Substitutions in a nanobody directed at a DUF1289 domain-containing protein

The target is a DUF1289 domain-containing protein from Gammaproteobacteria.

Target sequence: MKPNATTAMEQLIEEVRFTIPFELPVSDLCSGICNGCSKKLIDFLDIEIGDWEQRLQQGEKPGLGDIEKLAKTSRKIYRVLQKNKLV

Starting nanobody, numbered sequentially rather than by an antibody scheme: EVQLVESGGGLVQPGGSLRLSCAASGFSFRRFSMSWVRQAPGKGLEWVSYISLRSTIINYADSVKGRFTISRDNSKNTLYLQMNSLRAEDTASYYCARSQILLDLGEVWGQGTLVTVSS

Co-folded model of the target and the binder:
Amino acid sequence: MKPNATTAMEQLIEEVRFTIPFELPVSDLCSGICNGCSKKLIDFLDIEIGDWEQRLQQGEKPGLGDIEKLAKTSRKIYRVLQKNKLV
Amino acid sequence: EVQLVESGGGLVQPGGSLRLSCAASGFSFRRFSMSWVRQAPGKGLEWVSYISLRSTIINYADSVKGRFTISRDNSKNTLYLQMNSLRAEDTASYYCARSQILLDLGEVWGQGTLVTVSS
């Protein structure tokens, strides 16, 4: 039913890039309570997504476990950002 | 209510062309990746093509590469499949499906549209 694991990882990365506000300036992140935690989480996810983008470009094939782990991490971060009204 | 409605199926001769449409309603179409999946009579489901939410990633099954083209128009909430050089083995019910991995939203499928390629 689904395309191969590489396509699934690419789909997830595009979803994360579209949904998570990686480009928010520090001034926007400093306007509310706990925004320091949000910047730390956004920066962490940026590194993780960037790492996978490079590995895919180099031809590495992700496993289903890799997709599940990244999706779970991204979802948890999304929920924190949602609570902080950044998404 | 979330709905996907396929149309454009029919009877076509080998070598012919057909354009399928999938009209989406009840959700933010532009936020979802879309796929075409087909099921030949008495067979299992076969993934056909995929297009990402911003059309930056497009993939095809080897069996249809060079003959089928997936596209989307987010302003019209519509997914398309242009099928050229049709063969008897392309005979199937064609379904569009939406998916999203990040928020773990359930897949939604249309009811399908039948394509018959026959002399």
């Amino acid at each position: 039913m689904k395309p191969n694991a590489t396509t699934a990882m690419e789909q997830l990365i595009e979803e994360v890039r579209f949904t998570i506000p990686f480009e928010l300036p520090v001034s926007d992140l400093c306007s509310g309570i706990c925004n320091g935690c949000s910047k730390k989480l956004i920066d962490f996810l940026d590194i993780e997504i960037g790492d996978w983008e490079q590995r895919l470009q180099q031809g590495e094939k992700p496993g289903l476990g890799d997709i599940e782990k990244l999706a779970k991490t991204s979802r948890k971060i999304y929920r924190v950002l949602q609570k902080n009204k950044l998404v | 209510e979330v709905q996907l409605v396929e149309s454009g199926g029919g009877l076509v001769q080998p070598g012919g062309s057909l354009r399928l449409s999938c009209a989406a309603s009840g959700f933010s179409f532009r936020r979802f990746s879309m796929s075409w999946v087909r099921q030949a009579p008495g067979k299992g489901l076969e993934w056909v093509s995929y297009i990402s939410l911003r059309s930056t990633i497009i993939n095809y099954a080897d069996s249809v590469k060079g003959r089928f083209t997936i596209s989307r128009d987010n302003s019209k909430n519509t997914l398309y499949l242009q099928m050229n050089s049709l063969r008897a083995e392309d005979t199937a019910s064609y379904y569009c499906a939406r998916s999203q991995i990040l928020l773990d939203l359930g897949e939604v499928w249309g009811q399908g549209t039948l394509v018959t390629v026959s002399s």

All structures and binding outcomes here come from computation, and none has been measured.

Round 1. The binder's Ile101, in CDR3, is changed to Phe. The isoleucine lies against target Ala8, Gln11 and Leu12, and its backbone hydrogen-bonds to target Glu15 and Arg75. The variant is predicted to lose much of its affinity relative to the starting design. No reliable bound arrangement emerges, so there are no new contacts to examine. A rigid aromatic ring probably needs more room than this site offers, and could displace the backbone from its hydrogen bonds. The starting design remains the current lead.

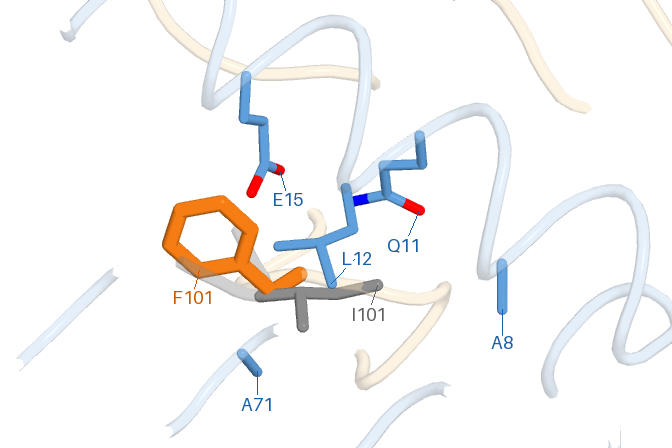
Ile101 to Phe, laid onto the earlier pose near target Ala8, Gln11, Leu12 and Glu15, with the old side chain gray, the new one orange and target residues blue. Throughout, dashed lines are the polar contacts of just the one model drawn; the text follows the consensus of the predictions, so the two can differ.

Round 2. The binder is changed by Arg54 to Tyr, in CDR2, together with Ile101 to Phe. Arg54 rests against target Glu14, and Ile101 sits by target Ala8, Gln11 and Leu12. What follows in the prediction is severe impairment of binding. The model again cannot place the nanobody with confidence. Phe101 has this effect alone, so the round shows only that Tyr54 does not rescue it.

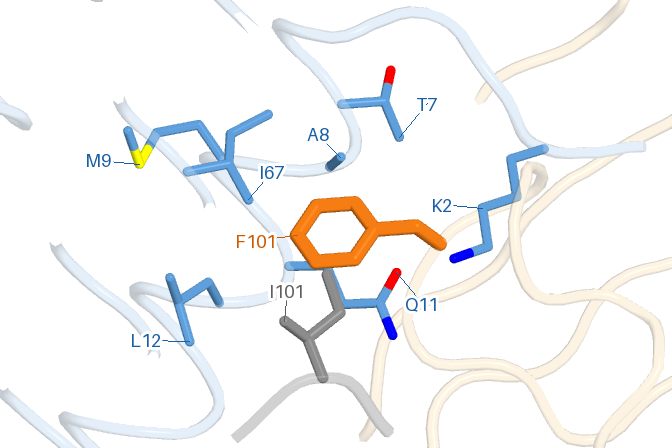
Ile101 to Phe, overlaid on the earlier pose among target Thr7, Ala8, Gln11 and Leu12.

Round 3. Leu53, in the binder's CDR2, touches target Glu14 and Phe18. If we introduce Leu53 to Lys, what we expect to see is much looser binding. The complex has no dependable geometry. Although a positive charge might seem suited to a neighboring glutamate, the site probably favors a compact nonpolar group that covers the phenylalanine ring and the carbon stem of Glu14.

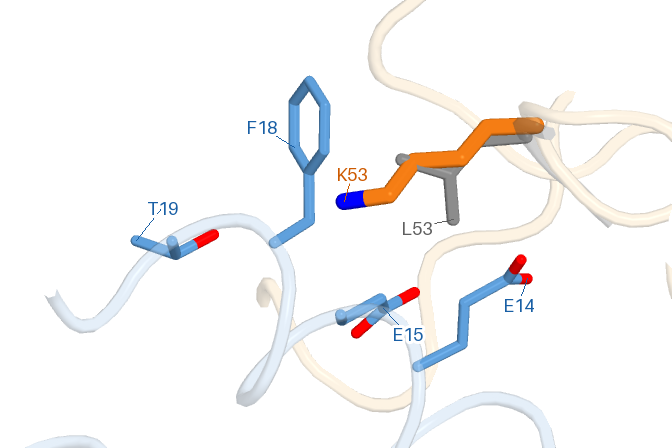
Leu53 to Lys, laid onto the earlier pose beside target Glu14, Glu15 and Phe18.

Round 4. Binding is next examined for Leu53 to Ser, at the same binder position next to target Glu14 and Phe18. The computed result is a large loss relative to the current lead. The binding mode is left unresolved. Serine is small and uncharged, so lysine's charge and length are not the only ways to disturb this site. Both substitutions likely cost leucine's hydrophobic fit.

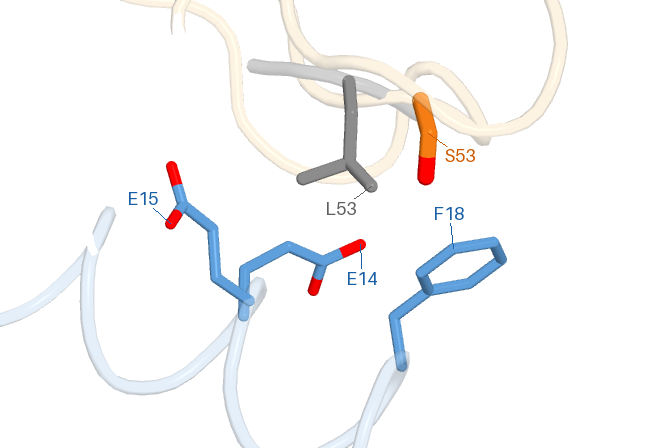
Leu53 to Ser, with target Glu14, Glu15 and Phe18.

Round 5. The binder receives Arg31 to Pro in CDR1 and Glu107 to Met in CDR3. Arg31 leans on target Phe18, while Glu107 only grazes target Lys2. The modelled complex is likely far looser than with the current lead. No trustworthy docking is obtained. Proline may distort CDR1, and methionine removes a negative charge near a lysine, but the two effects cannot be separated.

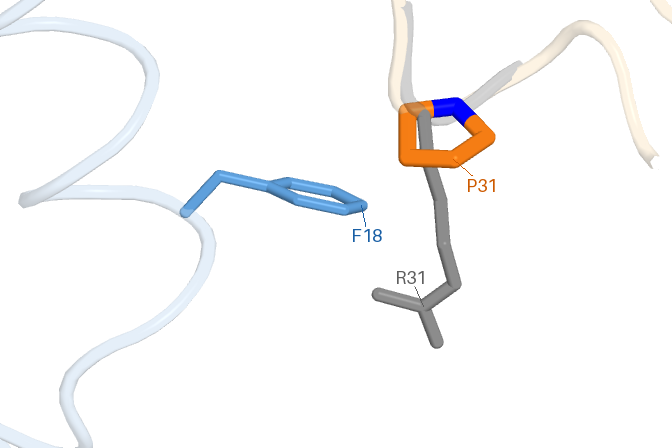
Arg31 to Pro, overlaid on the earlier pose next to target Phe18.

Round 6. Ser52 to Gly is combined with Leu102 to Thr. The binder's Ser52 hydrogen-bonds to target Glu14. Its Leu102 contacts target Leu12, Glu15, Val16, Thr19 and Ser74, with backbone hydrogen bonds to Glu15 and Arg75. This variant is expected to lose affinity sharply. Its position on the target is uncertain. Glycine has no hydroxyl to offer Glu14, and the shorter, more polar threonine would fill the leucine's site poorly. Either could account for the loss.

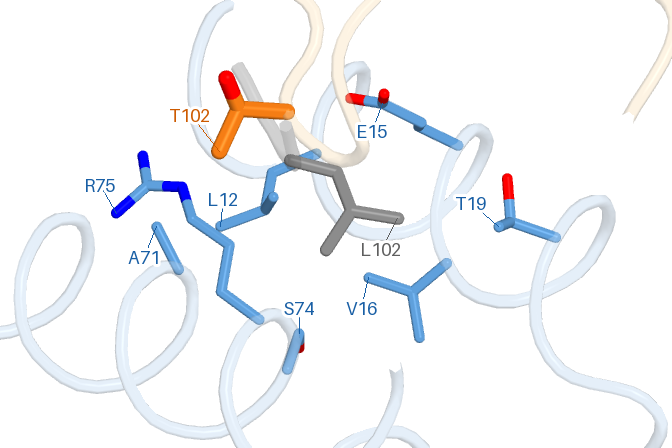
Leu102 to Thr, among target Leu12, Glu15, Val16, Thr19 and Ser74.

Round 7. The binder's CDR2 is changed by Tyr50 to Asp and Ser52 to Gln. Tyr50 spreads over target Pro3, Thr7 and Gln11, and Ser52 bonds to target Glu14. The predicted consequence is strongly impaired binding. The model settles on no credible complex. Aspartate replaces a broad ring with a charge close to the target's acidic Glu10 and Glu14, and glutamine may be too long to reproduce the serine's bond. Neither substitution is tested alone.

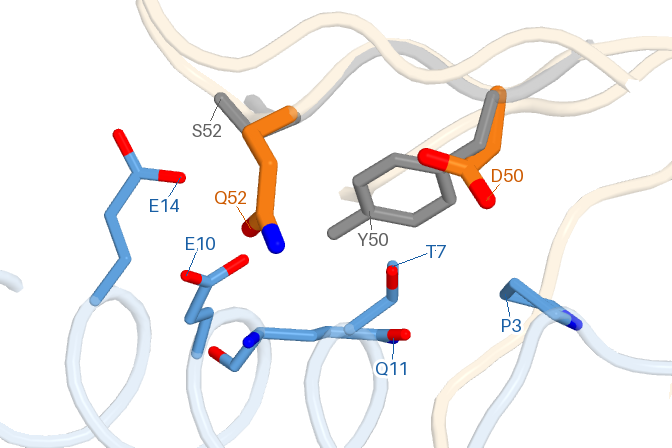
Tyr50 to Asp and Ser52 to Gln, laid onto the earlier pose near target Pro3, Thr7, Gln11 and Glu14.

Round 8. The binder's Met34, in CDR1, has no consistent contact with the target. If we introduce Met34 to Phe, what the model shows is tighter binding. Phe34 also stays clear of the target, but the adjacent Ser35 gains a hydrogen bond to the backbone of target Met1. This position usually points into the nanobody core, so the ring may act indirectly by adjusting or steadying the binding surface. The variant becomes the current lead.

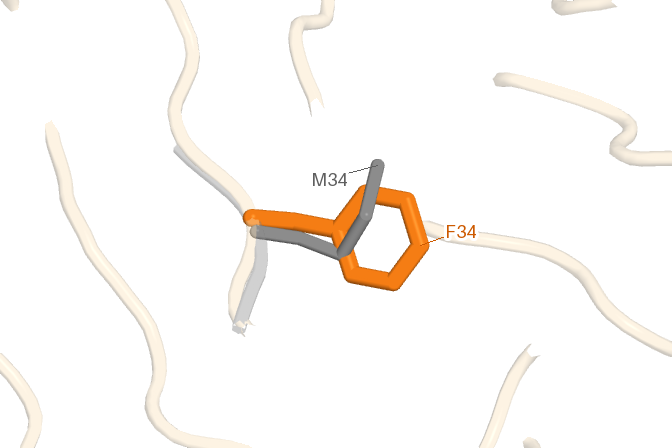
Met34 to Phe, with no target residue close enough to be drawn.

Round 9. Binding is examined for Leu53 to Phe with Asp104 to Ser. In the current lead, Leu53 touches target Glu14, Glu15 and Phe18 and makes a backbone hydrogen bond to Glu14. The binder's Asp104, in CDR3, lies against target Arg75. The result is a large predicted loss. No bound structure can be assigned with confidence. Phenylalanine is nonpolar but may be too bulky here, and serine removes a negative charge beside an arginine. The current lead is unchanged.

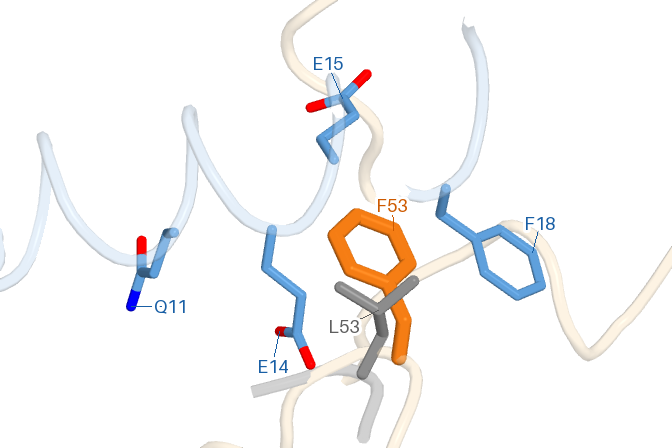
Leu53 to Phe, with target Gln11, Glu14, Glu15 and Phe18.

Round 10. The binder takes Leu53 to Ile and Arg54 to Asn. Leu53 covers target Glu14, Glu15 and Phe18, while Arg54 now lies along Glu14 and forms a salt bridge with it. The computed complex is likely looser than with the current lead. Ile53 keeps all of leucine's contacts, whereas Asn54 retains only a backbone hydrogen bond to Glu14. Elsewhere, the binder's Ser33 trades close packing for a hydrogen bond with target Gln11, and Ser35 loses its bond to target Met1. Reduced side-chain contact at position 54 is a plausible cause, though isoleucine's different branching may contribute.

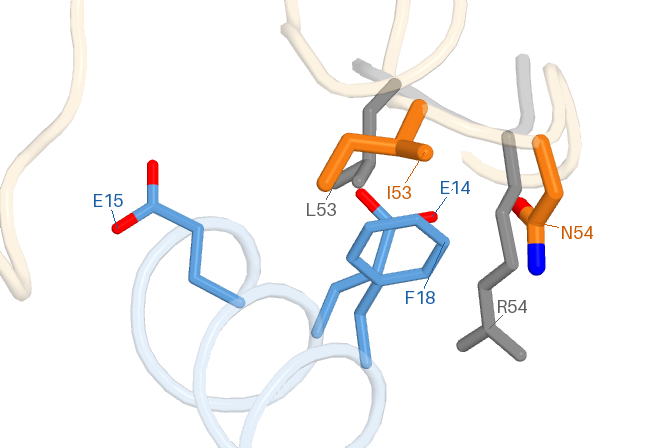
Leu53 to Ile and Arg54 to Asn, beside target Glu14, Glu15 and Phe18.

Round 11. Tyr50 to Phe is paired with Arg54 to Leu. The binder's Tyr50 contacts target Thr7 and Gln11 and hydrogen-bonds to Gln11, and Arg54 holds the salt bridge to target Glu14. The variant is predicted to gain affinity. Phe50 still meets Thr7 and Gln11, without the hydrogen bond. Leu54 gives up the salt bridge but keeps the backbone bond and side-chain contact with Glu14, and also reaches target Phe18. Added nonpolar coverage may outweigh polar bonds that must compete with water, although neither substitution can take sole credit. Both are carried into the current lead.

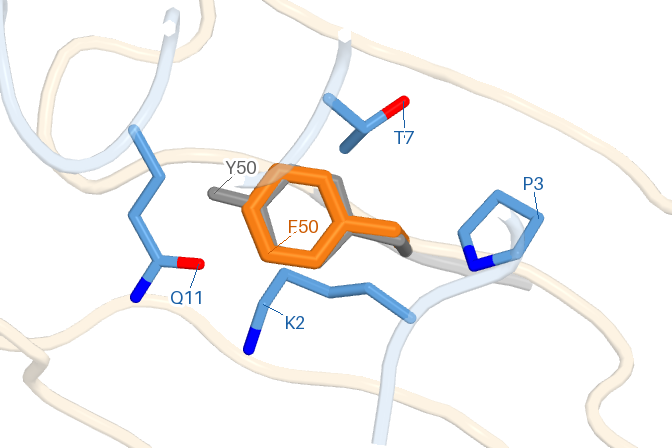
Tyr50 to Phe, with target Lys2, Pro3, Thr7 and Gln11.

Round 12. The binder is changed by Ser33 to Asn in CDR1 and Ser99 to Gly in CDR3. Both serines meet target Gln11, Ser99 through a hydrogen bond. What follows in the model is a major impairment of binding. Asn33 bonds to target Glu15 instead, and Gly99 makes no lasting contact. The binder's Ile57 picks up Gln11, but Trp47 loses target Pro3, and Phe50 and Asn59 both lose target Thr7. These scattered changes suggest that the interface shifts when the two serines no longer hold Gln11.

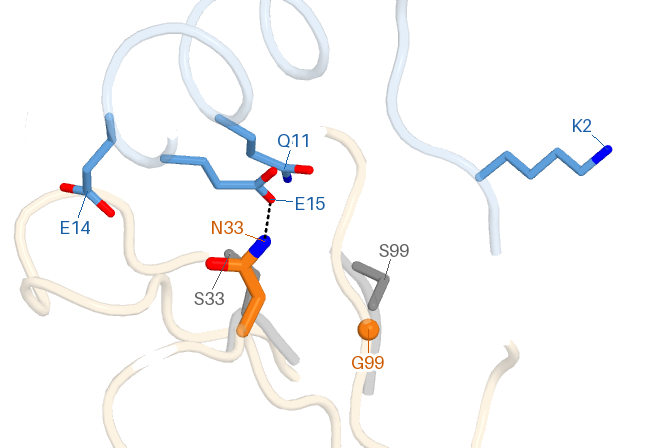
Ser33 to Asn and Ser99 to Gly, near target Gln11, Glu14 and Glu15.

Round 13. The binder's Arg30, in CDR1, brushes target Phe18, and Leu53 sits against target Glu14, Glu15 and Phe18. If we introduce Arg30 to Tyr and Leu53 to Arg, we expect much looser binding. Tyr30 finds no stable partner. Arg53 still touches Glu14 and Phe18 and forms a salt bridge with Glu14, but loses the Glu15 contact and the backbone hydrogen bond. The neighboring Leu54 loses its own hold on Glu14 and Phe18. The long arginine probably pushes the loop out of place, although a part for Tyr30 is not excluded.

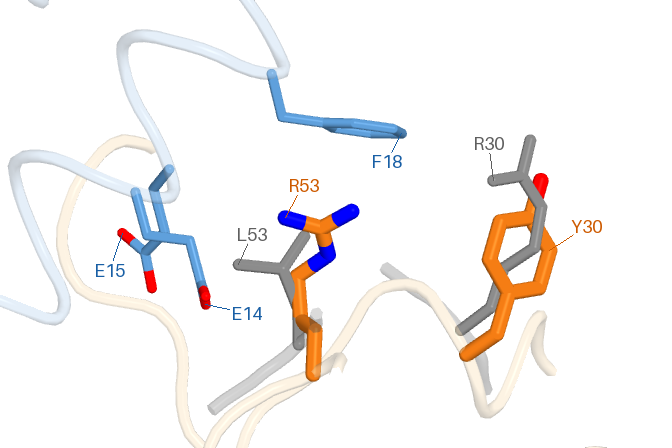
Leu53 to Arg and Arg30 to Tyr, with target Glu14, Glu15 and Phe18.

Round 14. Binding is examined for Phe50 to Tyr, a reversion, together with Asp104 to Pro. The binder's Phe50 rests on target Thr7 and Gln11, and Asp104 now has only marginal contact with target Arg75. The computed result is a large loss relative to the current lead. Tyr50 restores the hydrogen bond to Gln11, Pro104 stays at the fringe of Arg75, and the binder's Glu107 loses a hydrogen bond to the backbone of target Met1. These small changes explain little of the drop. Since earlier leads tolerate Tyr50, proline's constraint on CDR3 is the likelier cause.

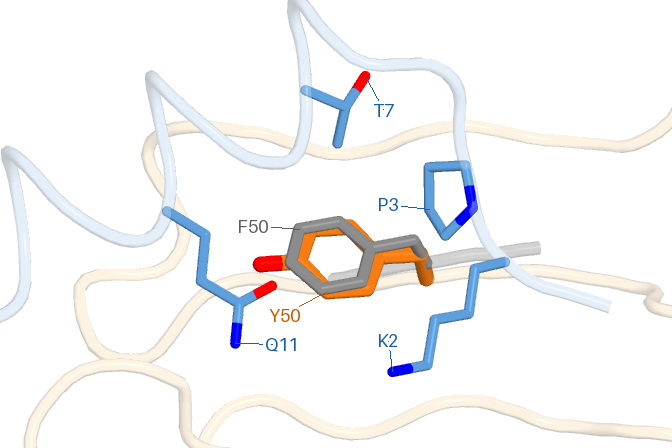
Phe50 to Tyr, with target Lys2, Pro3, Thr7 and Gln11.

Round 15. The binder receives Arg31 to Ile and, in CDR2, Asn59 to Trp. Arg31 contacts target Phe18, and Asn59 hydrogen-bonds to target Thr7. The modelled complex is likely tighter than with the current lead. Ile31 only skims Phe18, while Trp59 gives up the Thr7 bond and lies against target Pro3. The binder's Trp47 gains contact with target Lys2 and Ile57 with target Glu14, while Leu102 loses target Leu12. Aromatic rings stack well on proline, which may explain the gain, but the substitutions are not tested separately. Both enter the current lead.

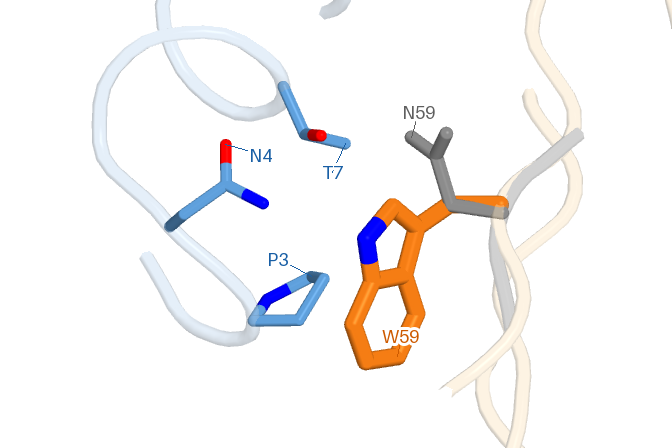
Asn59 to Trp, beside target Pro3, Asn4 and Thr7.

Round 16. Leu53 to Ser is combined with Ser99 to Thr. The binder's Leu53 covers target Glu14, Glu15 and Phe18, and Ser99 hydrogen-bonds to target Gln11. The variant is expected to lose affinity. Thr99 preserves the Gln11 bond. Ser53 keeps the backbone bond to Glu14 and adds another hydrogen bond to it, but leucine's packing against all three residues disappears. In line with round 4, the lost nonpolar contact is the probable cause, and the extra bond does not appear to repay it.

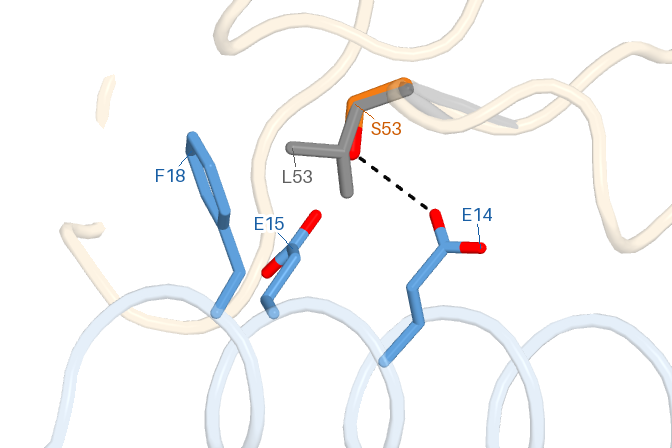
Leu53 to Ser, near target Glu14, Glu15 and Phe18.

Round 17. The binder is changed by Leu53 to Lys and Asp104 to Ala. Leu53 has the same contacts with target Glu14, Glu15 and Phe18, and Asp104 lightly touches target Arg75. The predicted effect is severe impairment of binding. No convincing bound arrangement remains. Lys53 alone does the same to the starting design, so it may well be sufficient here, and the effect of Ala104 is unknown.

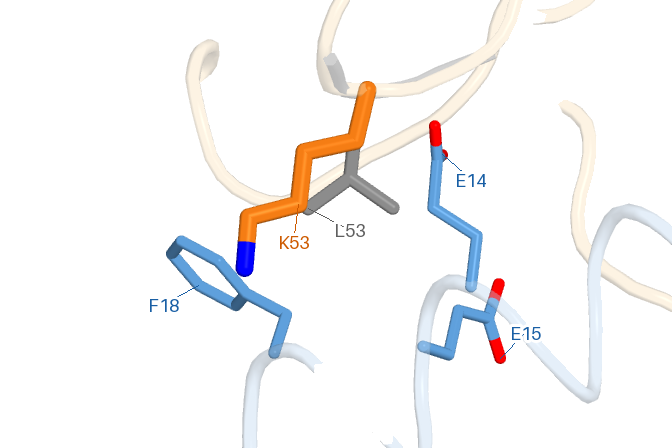
Leu53 to Lys, overlaid on the earlier pose with target Glu14, Glu15 and Phe18.

The best design overall is the lead from round 15, which carries Arg31 to Ile, Met34 to Phe, Tyr50 to Phe, Arg54 to Leu and Asn59 to Trp. Its interface is modelled with confidence, and it is predicted to bind far better than the starting design.

Final sequence: EVQLVESGGGLVQPGGSLRLSCAASGFSFRIFSFSWVRQAPGKGLEWVSFISLLSTIIWYADSVKGRFTISRDNSKNTLYLQMNSLRAEDTASYYCARSQILLDLGEVWGQGTLVTVSS

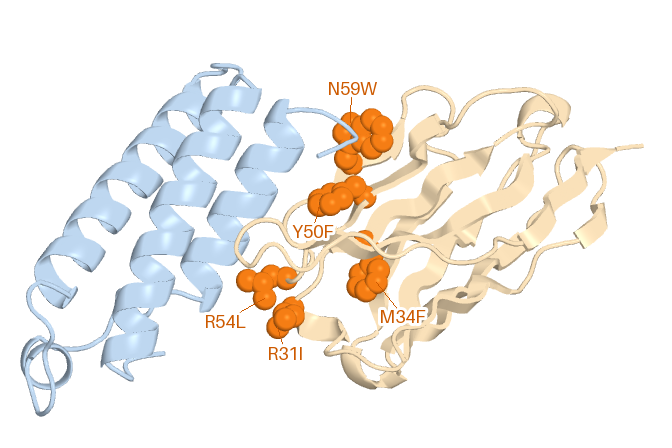
The whole final complex, with the target pale blue, the binder pale orange and side chains that differ from the start as orange spheres.

Against this target, the predictions favor closely fitting nonpolar side chains supported by backbone and hydroxyl hydrogen bonds. In CDR3, the binder's Ile101 sits against target Ala8, Gln11 and Leu12, and Leu102 against Glu15, Val16, Thr19 and Ser74. Both make backbone bonds to target Glu15 and Arg75, and the adjacent Leu103 meets target Tyr78. In CDR2, leucines at 53 and 54 cover target Glu14 and Phe18, and every variant that replaces Leu53 is predicted to bind less well. The binder's Ser52 and Thr56 supply hydrogen bonds to target Glu14, and Ser33 and Ser99 hold target Gln11. Aromatic rings at binder positions 47, 50 and 59 gather around target Pro3, while Phe34 appears to help without direct contact.

The predictions argue against phenylalanine at binder position 101 and against small polar or positively charged residues at 53, despite the nearby target glutamates. With less certainty, because these substitutions come only in pairs, they also disfavor proline at 31 or 104, removal of Asp104, a shorter polar residue at 102, a charge at 50, and loss of the hydroxyl at 52 or 99. An added salt bridge or hydrogen bond is not favored when it comes at the expense of nonpolar fit.